An arginine on one of the target's helices offered a binder two things at once: a positive charge to pair with and a long side chain to lie against. The target was the ATP-dependent RNA 3'-terminal-phosphate cyclase of Pseudomonas, and the design was a helical minibinder of 94 residues. All structures here were generated by computation, and all effects on binding were predicted from them, not measured.

Target sequence: MGQDLILIDGTEGGGQVLRTALSLSMITGQAFRMTGIRGKRSRPGLLRQHLTAVRAAAEICGAKVLGAELNSTAIGFRPGAVKAGEYSFAIGTAGSTILVRRFRPIA

Starting binder sequence: MTDEEELDLLFRLFGGLTVFLIGFALDTDDEEVKEILKKFAKIVGKVVEKGTPKEQVKVYKENKETMKEGLKILKKQDPELYKIFKAYHDELLN

Predicted starting complex, target first:
């Protein structure tokens, strides 16, 4: 589980492609790398809302993440072993759009 | 299947669905999805309060109707991803 890396070209899609990739990765355990993120948009790469979703996913499943920074056009995401305590903390802070911005940076 | 294995799969199902809903709510500012996320947060609180995997699994099973609310959003927004999540849901929660 999670040994192979799936390559995804994000050029044609918007934030929905990233959302789908994150959710699929978390349920299957399959790692992915996405490049060309939002490549056809006037402001390519990760916007703050996209970065928030990536960081929430990483916190929930203990993922190793590469390239998760504002304006990045590429990320790597490898879900890890899920720790019940870390999962519940992330969900509690992400229970509303307002609370998502209050993620604690230190566990 | 052991309680630990069952808990891991339920955690992945619930967690993956949660991340989809978070991303969707952030993109669309959808009030219905925000309310579903508040319900999801309450479930997580109950799970964290339990001391064993068996008890934690029970909390997820007792709250499957709320999980179905999230699945309805997924079905509408990403039918192909929904098929995958539904297969996991049906195996774990009937």
């Amino acid at each position: 589980m999670g040994q192979d890396l799936i390559l995804i070209d994000g050029t044609e899609g918007g934030g929905q492609v990233l959302r789908t990739a994150l959710s699929l990765s978390m349920i299957t355990g399959q790692a992915f790398r996405m490049t060309g993120i939002r490549g056809k948009r006037s402001r390519p790469g990760l916007l703050r809302q996209h970065l928030t979703a990536v960081r929430a996913a990483a916190e929930i499943c203990g993922a190793k993440v590469l390239g998760a920074e504002l304006n990045s056009t590429a990320i790597g995401f490898r879900p890890g072993a899920v720790k019940a305590g870390e999962y519940s903390f992330a969900i509690g802070t992400a229970g509303s759009t307002i609370l998502v911005r209050r993620f604690r940076p230190i566990a | 299947m052991t309680d630990e294995e069952e808990l891991d799969l339920l955690f992945r199902l619930f967690g993956g669905l949660t991340v989809f809903l978070i991303g969707f709510a952030l993109d669309t500012d959808d009030e219905e999805v925000k309310e579903i996320l508040k319900k999801f947060a309450k479930i997580v609180g109950k799970v964290v309060e339990k001391g064993t995997p068996k008890e934690q699994v029970k909390v997820y099973k007792e709250n499957k109707e709320t999980m179905k609310e999230g699945l309805k959003i997924l079905k509408k927004q990403d039918p192909e991803l929904y098929k995958i999540f539904k297969a996991y849901h049906d195996e774990l929660l009937n």

That arginine, target Arg19, met Phe20, Phe24 and Asp27 on the binder's first helix. The binder's fourth helix lay along target Thr20, Ser23, Leu24 and Ile27. Each step altered the running best, initially the starting design, and was judged against it.

Step 1 changed binder Phe24 to Gly and Lys34 to Val. The phenylalanine had rested on target Arg19, while the lysine had no lasting partner. The pair was disfavored by the calculation and dropped. Val34 reached target Ile98 and binder Gln77 gained a hydrogen bond to Arg19, but Gly24 only grazed the arginine. Losing the ring, and placing flexible glycine in a helix, probably outweighed the gains.

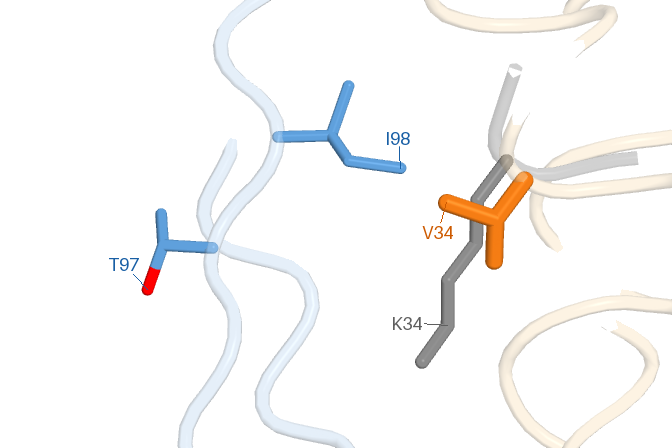
Binder Lys34 to Val near target Thr97 and Ile98, with the old side chain in gray, the new one in orange and target residues in blue. Throughout, dashed lines are the polar contacts of just the one model drawn; the description keeps to bonds found in a majority of the models.

In step 2, binder Leu26, which lay against target Thr52, went to Asn, and Asp29, then without a steady contact, went to Ala. The modelled interaction got weaker, so neither was kept. Asn26 made a hydrogen bond to the backbone of target Gly92 in place of the packing. An amide must shed water to be buried, and the new bond may not have repaid that cost.

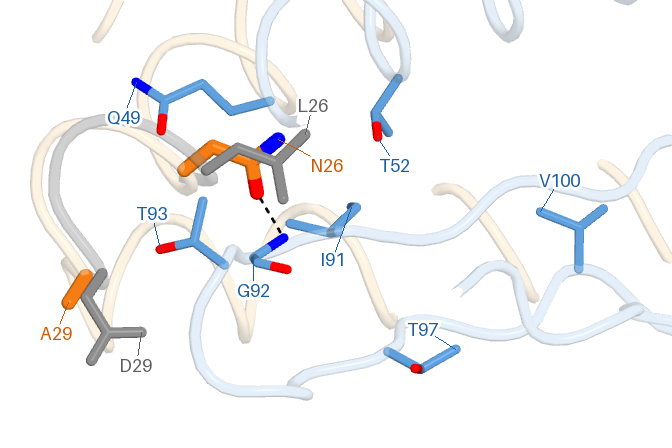
Binder Leu26 to Asn and Asp29 to Ala, with target Thr52, Gly92 and Thr93.

Step 3 took binder Leu26 to Ile, again at the contact with target Thr52, and Val48 to Phe, where no stable contact existed. This variant underperformed in silico and was discarded. It could not be placed reliably on the target, so no contacts were available to explain the loss.

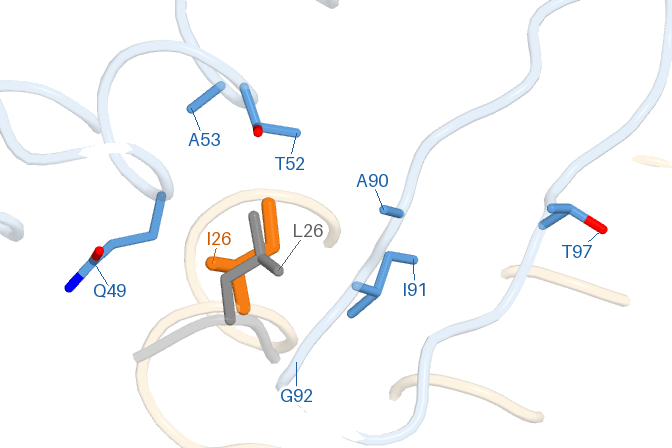
Binder Leu26 to Ile, with target Gln49, Thr52 and Ile91.

Binder Ala41 to Leu and Asp78 to Leu made up step 4. The alanine had no regular partner, whereas the aspartate, in a loop, hydrogen-bonded to target Thr20. The calculation strongly disfavored the pair, and the starting design stayed. No trustworthy binding arrangement emerged. A leucine side chain cannot accept a hydrogen bond, which offered one possible cause, and added bulk at position 41 offered another.

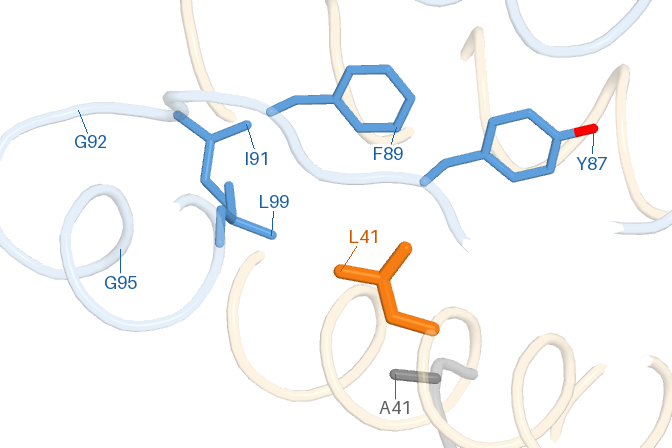
Binder Ala41 to Leu, with target Tyr87, Phe89 and Leu99.

Step 5 changed binder Arg12 to Glu and Asp78 to Ser. These had hydrogen-bonded to the backbone of target Met26 and to target Thr20, respectively. The modelled interaction became much weaker, and both substitutions were dropped. Once more the binder's placement was uncertain. Glutamate cannot donate a hydrogen bond to a backbone carbonyl as arginine can, and serine may have been too short to reach Thr20.

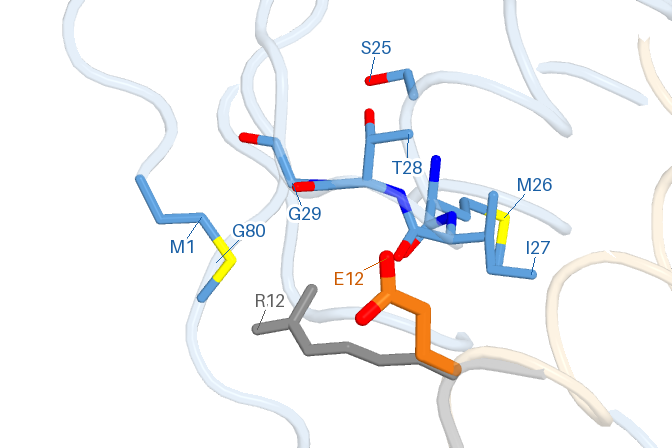
Binder Arg12 to Glu, overlaid on the earlier design's pose, with target Met26 and Ile27.

Step 6 combined binder Phe14 to His with Phe20 to Tyr. Phe14 had made no consistent contact, while Phe20 leaned on target Arg19 and hydrogen-bonded through its backbone to target Ser23. The variant outperformed by a wide margin in silico and became the running best. Tyr20 kept both interactions and also packed against Ser23, and binder Ile22 met target Ala56. His14 stayed out of the interface. A ring with a polar tip plausibly suited this partly polar patch, though replacing the hydrophobic Phe14 could also have helped.

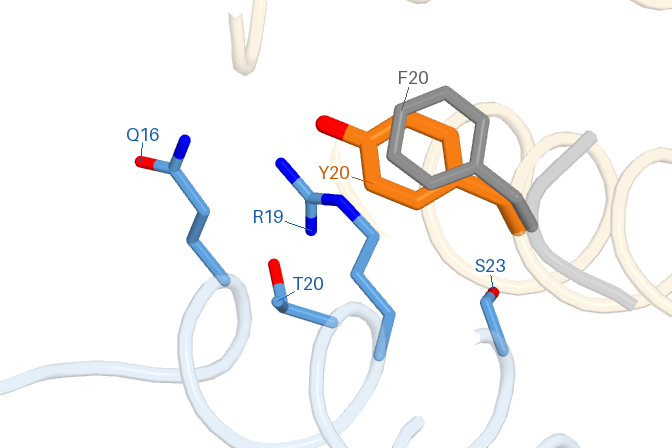
Binder Phe20 to Tyr, with target Gln16, Arg19, Thr20 and Ser23.

Step 7 was a lone substitution, binder Asp30 to Met, at a loop position with no steady hold on the target. It was disfavored by the calculation and left behind. The methionine found no partner either, so the contacts did not account for the result.

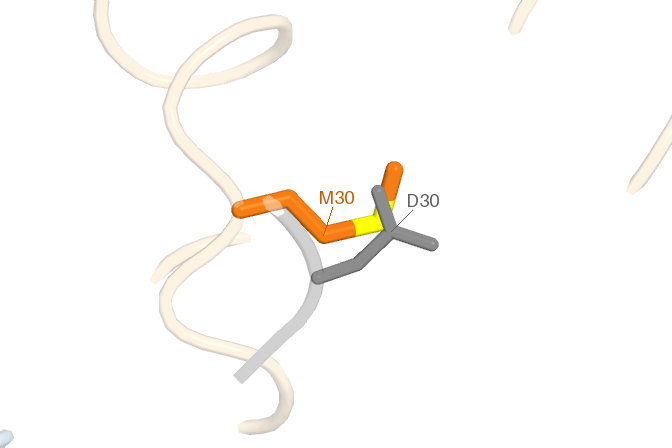
Binder Asp30 to Met, with no target residue near enough to be drawn.

In step 8, binder Tyr88, which touched target Ile27 from the fourth helix, became Leu. The modelled interaction was essentially unchanged, and the tyrosine was retained. Leucine still covered Ile27, although binder Tyr20 lost its hydrogen bond to target Ser23 and binder Ile84 left target Leu24. Hydrophobic surface seemed to matter more here than an aromatic ring.

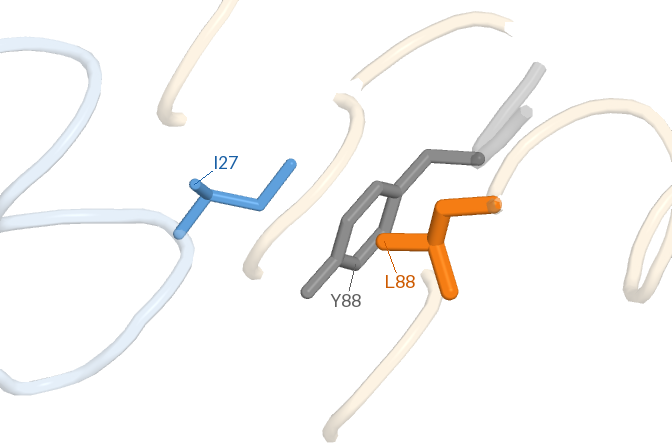
Binder Tyr88 to Leu beside target Ile27.

Step 9 changed binder Phe11 to Asn, where the ring had sat against target Val82. The calculation favored this substitution, and it joined the running best. Asn11 still touched Val82, while the contact between binder Ile22 and target Ala56 lapsed. No new contact explained the gain, but a small polar residue may have been easier to accommodate beside this target loop.

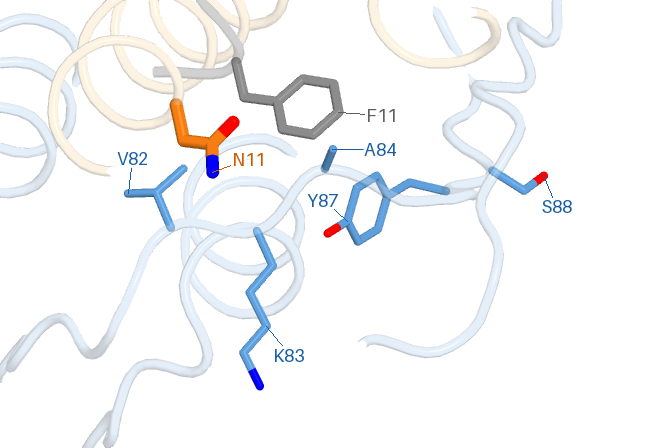
Binder Phe11 to Asn, with target Val82, Lys83 and Ala84.

Step 10 took binder Asn11, next to target Val82, to Tyr, and Gly23, which only brushed target Arg19 and Ala53, to Phe. The pair underperformed badly in silico and was not kept. Contacts nevertheless multiplied. Tyr11 lay against target Ile60 and Val82 and bonded to the Ile60 backbone, and Phe23 pressed on target Leu18, Arg19, Leu22, His50 and Ala53. Binder Phe24, however, lost Arg19, suggesting that the new bulk crowded a closely fitted helix.

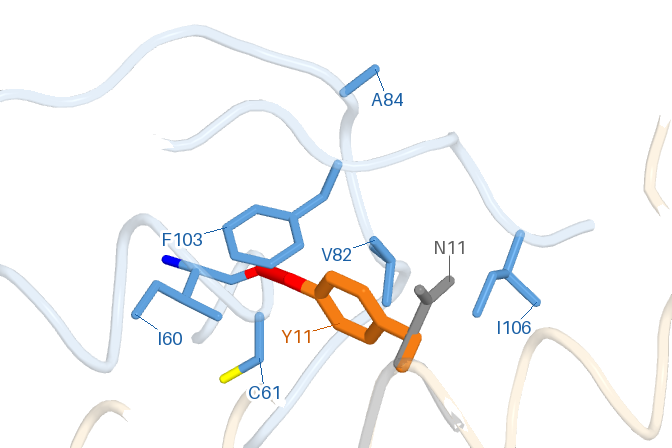
Binder Asn11 to Tyr, with target Ile60, Val82 and Phe103.

Binder Leu26 to Val and Asp27 to Met followed in step 11. The leucine by then nestled among target Gln49, Thr52 and Ile91, and the aspartate formed a salt bridge with target Arg19. The modelled interaction got far weaker, leaving the running best as it was. Val26 traded Thr52 for target Gly92, and Met27 merely touched Gln49. Losing the charge pair was a likely cost, perhaps compounded by valine's shorter reach.

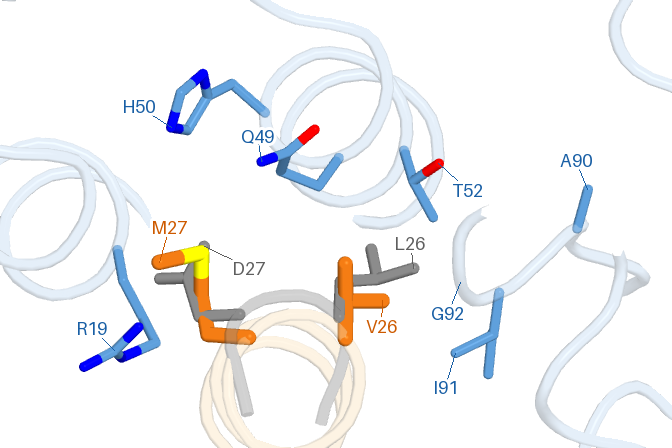
Binder Leu26 to Val and Asp27 to Met, with target Arg19, Gln49, Thr52 and Ile91.

Step 12 changed binder Glu49 to Leu in the second helix and Tyr60 to Ile in the third. Neither original residue had a persistent target contact. Strongly disfavored by the calculation, the variant was set aside. The new residues made no such contact either, so the cause may have lain in the binder's own fold.

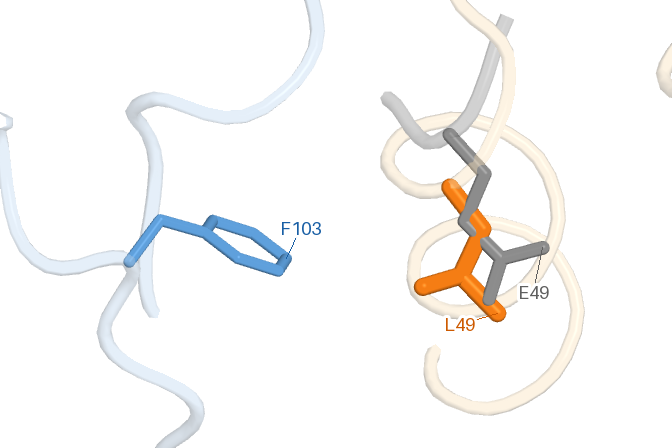
Binder Glu49 to Leu, with target Phe103.

In step 13, binder Asp27, the salt-bridge partner of target Arg19, became Glu, and Lys38, which scarcely reached target Ile98, became Met. The modelled interaction got stronger, and both were carried forward. Glu27 preserved the salt bridge and added contact with target Gly15, while Met38 lay along target Arg101. Binder Asn11 and Arg12 also gained hydrogen bonds to the backbones of target Val82 and Ile27, respectively. The longer acid may have fitted better, or removing a positive charge near Arg101 may have helped, but the two effects were not separated.

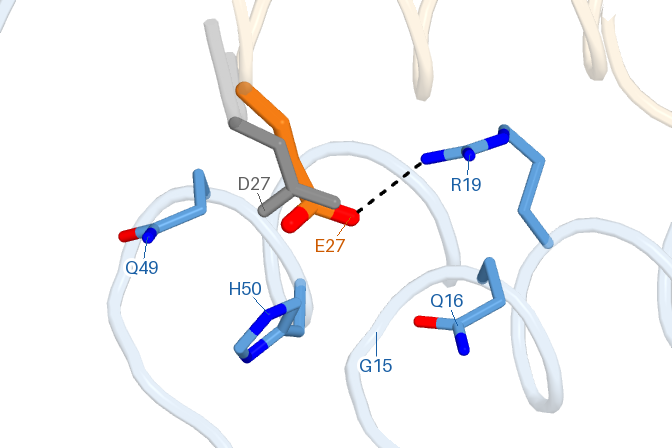
Binder Asp27 to Glu, with target Gly15, Arg19 and Gln49.

Step 14 paired binder Val44 to Thr with Asp78 to Glu. The valine had contacted target Ala84 and Phe103, and the aspartate still bonded to target Thr20. This design underperformed in silico and was dropped. Glu78 bonded to both Thr20 and target Gln16, but Thr44 disengaged, the binder shifted, and its Tyr20 lost target Ser23. A hydroxyl probably suited the nonpolar patch poorly, and the longer acid may have encouraged the shift.

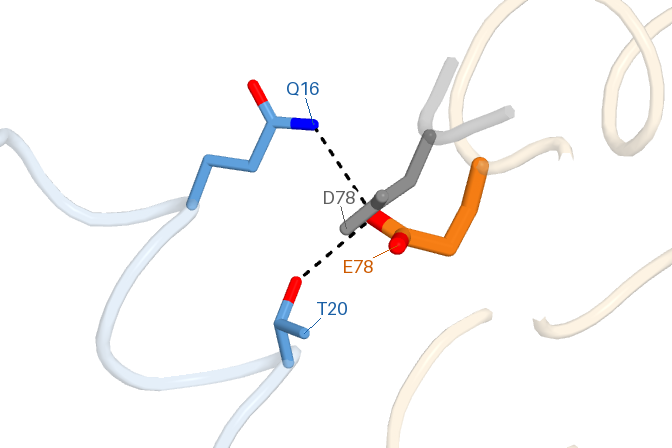
Binder Asp78 to Glu, with target Gln16 and Thr20.

Step 15 changed only binder Gly15 to Arg, at a spot in glancing contact with target Met26, Ile60 and Val82. The calculation disfavored it heavily, and glycine stayed. The arginine pushed against target Ile60, Val82 and Phe103, the binder moved, and its Asn11 and Arg12 both lost Val82. This hydrophobic recess apparently had little room for a long, charged side chain.

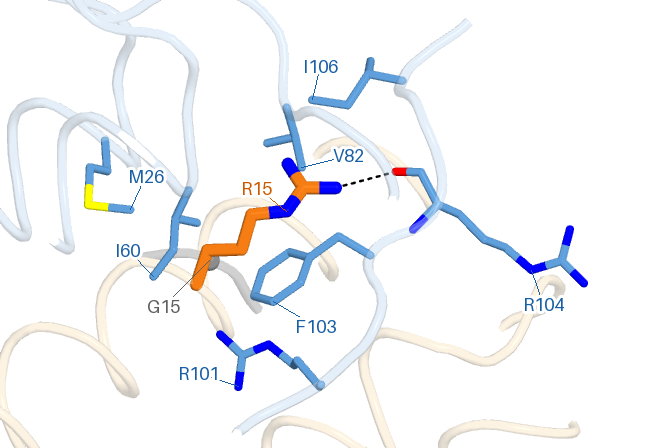
Binder Gly15 to Arg, with target Met26, Ile60, Val82 and Phe103.

Step 16 brought binder Asp29 to Thr and Phe85 to Tyr. Asp29 had come to rest on target Gly92 and Thr93, bonding to the latter's backbone, and Phe85 covered target Ser23 and Ile27. In silico the result was about even, so the running best stood. Thr29 hardly reached Thr93, while Tyr85 kept its packing and bonded to the Ser23 backbone. Binder Ile84 lost target Leu24. Gains and losses may have cancelled.

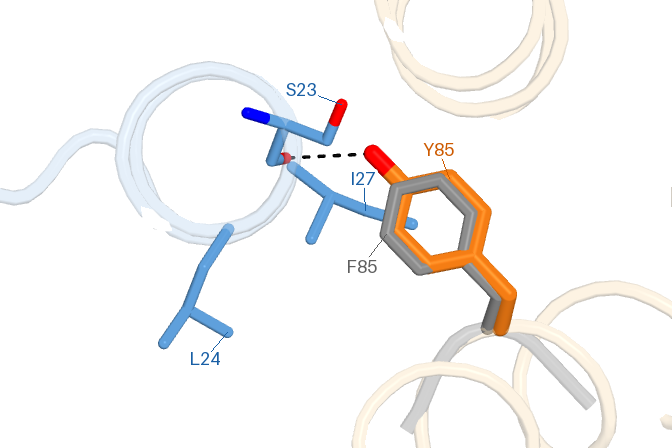
Binder Phe85 to Tyr, with target Ser23, Leu24 and Ile27.

In step 17, binder Arg12 went to Ile and Asp29 to Gln. The arginine had touched target Ile27 and Val82 and bonded to the Ile27 backbone, while the aspartate held target Gly92 and Thr93. The modelled interaction weakened sharply, and neither was adopted. Ile12 kept the packing without the bond, Gln29 let go of the target, and the displaced binder lost contacts at Asn11 and Ala41. The original polar bonds had probably helped to position the first helix.

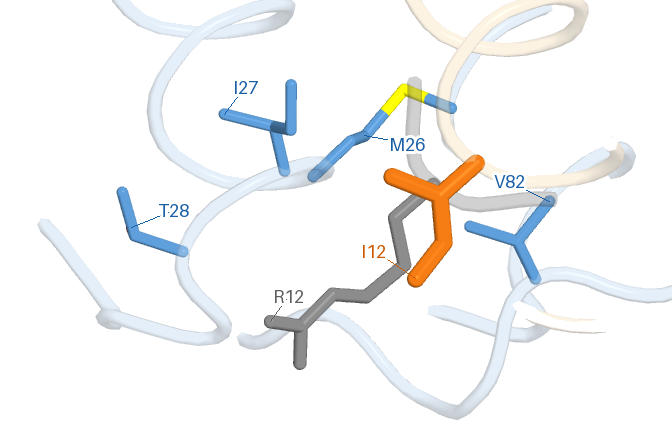
Binder Arg12 to Ile, with target Met26, Ile27 and Val82.

Step 18 changed binder Leu26 to His and Val48 to Gly. The leucine had fitted against target Gln49, Thr52 and Ile91, and the valine against target Ala84. The variant greatly underperformed in silico and was discarded. His26 gave up Gln49 and bonded to the backbone of target Ala90, Gly48 lost contact, and a shift pulled binder Tyr20 off target Ser23. As with Asn26, a new hydrogen bond seemed not to compensate for what the paired substitutions removed.

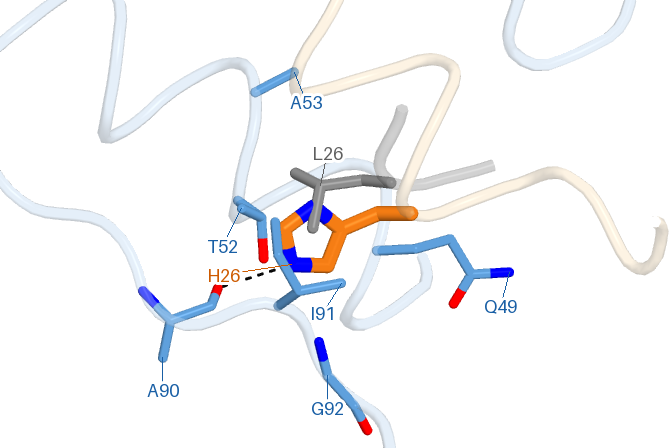
Binder Leu26 to His, with target Gln49, Thr52, Ala90 and Ile91.

The best design overall came from step 13, and the calculation strongly favored it over the start. It carried Phe11 to Asn, Phe14 to His, Phe20 to Tyr, Asp27 to Glu and Lys38 to Met, and its interface was predicted with confidence.

Final binder sequence: MTDEEELDLLNRLHGGLTVYLIGFALETDDEEVKEILMKFAKIVGKVVEKGTPKEQVKVYKENKETMKEGLKILKKQDPELYKIFKAYHDELLN

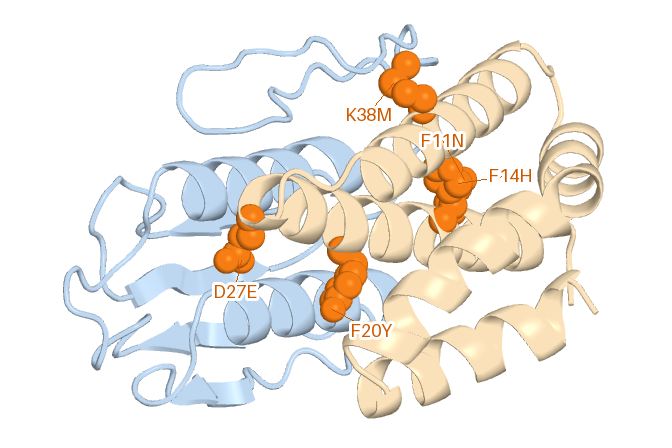
The whole final complex, with the target in pale blue, the binder in pale orange and side chains that differ from the start as orange spheres.

The predictions favored a binder whose first helix surrounded target Arg19 with aromatic rings at positions 20 and 24 and an acid at 27. Hydrophobic residues supported this center: binder Val19, Ile22 and Leu26 on the same helix, Met38, Ala41, Val44 and Val48 toward target Ala84, Arg101 and Phe103, and Leu81, Ile84, Phe85 and Tyr88 around target Leu24 and Ile27. Positions 85 and 88 tolerated some variation. Binder Asn11, Arg12, Asp29 and Asp78 supplied hydrogen bonds, though Asn11 was the only retained substitution whose predicted benefit was isolated.

The calculation disfavored designs that put bulk at binder Gly15 or Gly23, removed the acid at 27, or replaced Arg12, Leu26 or Asp78, with all of this evidence except that for Gly15 coming from paired substitutions. Hydrophobic replacements outside the interface also fared poorly. Above all, the predictions favored keeping the first helix closely seated, since variants that displaced the binder lost ground even when they gained contacts.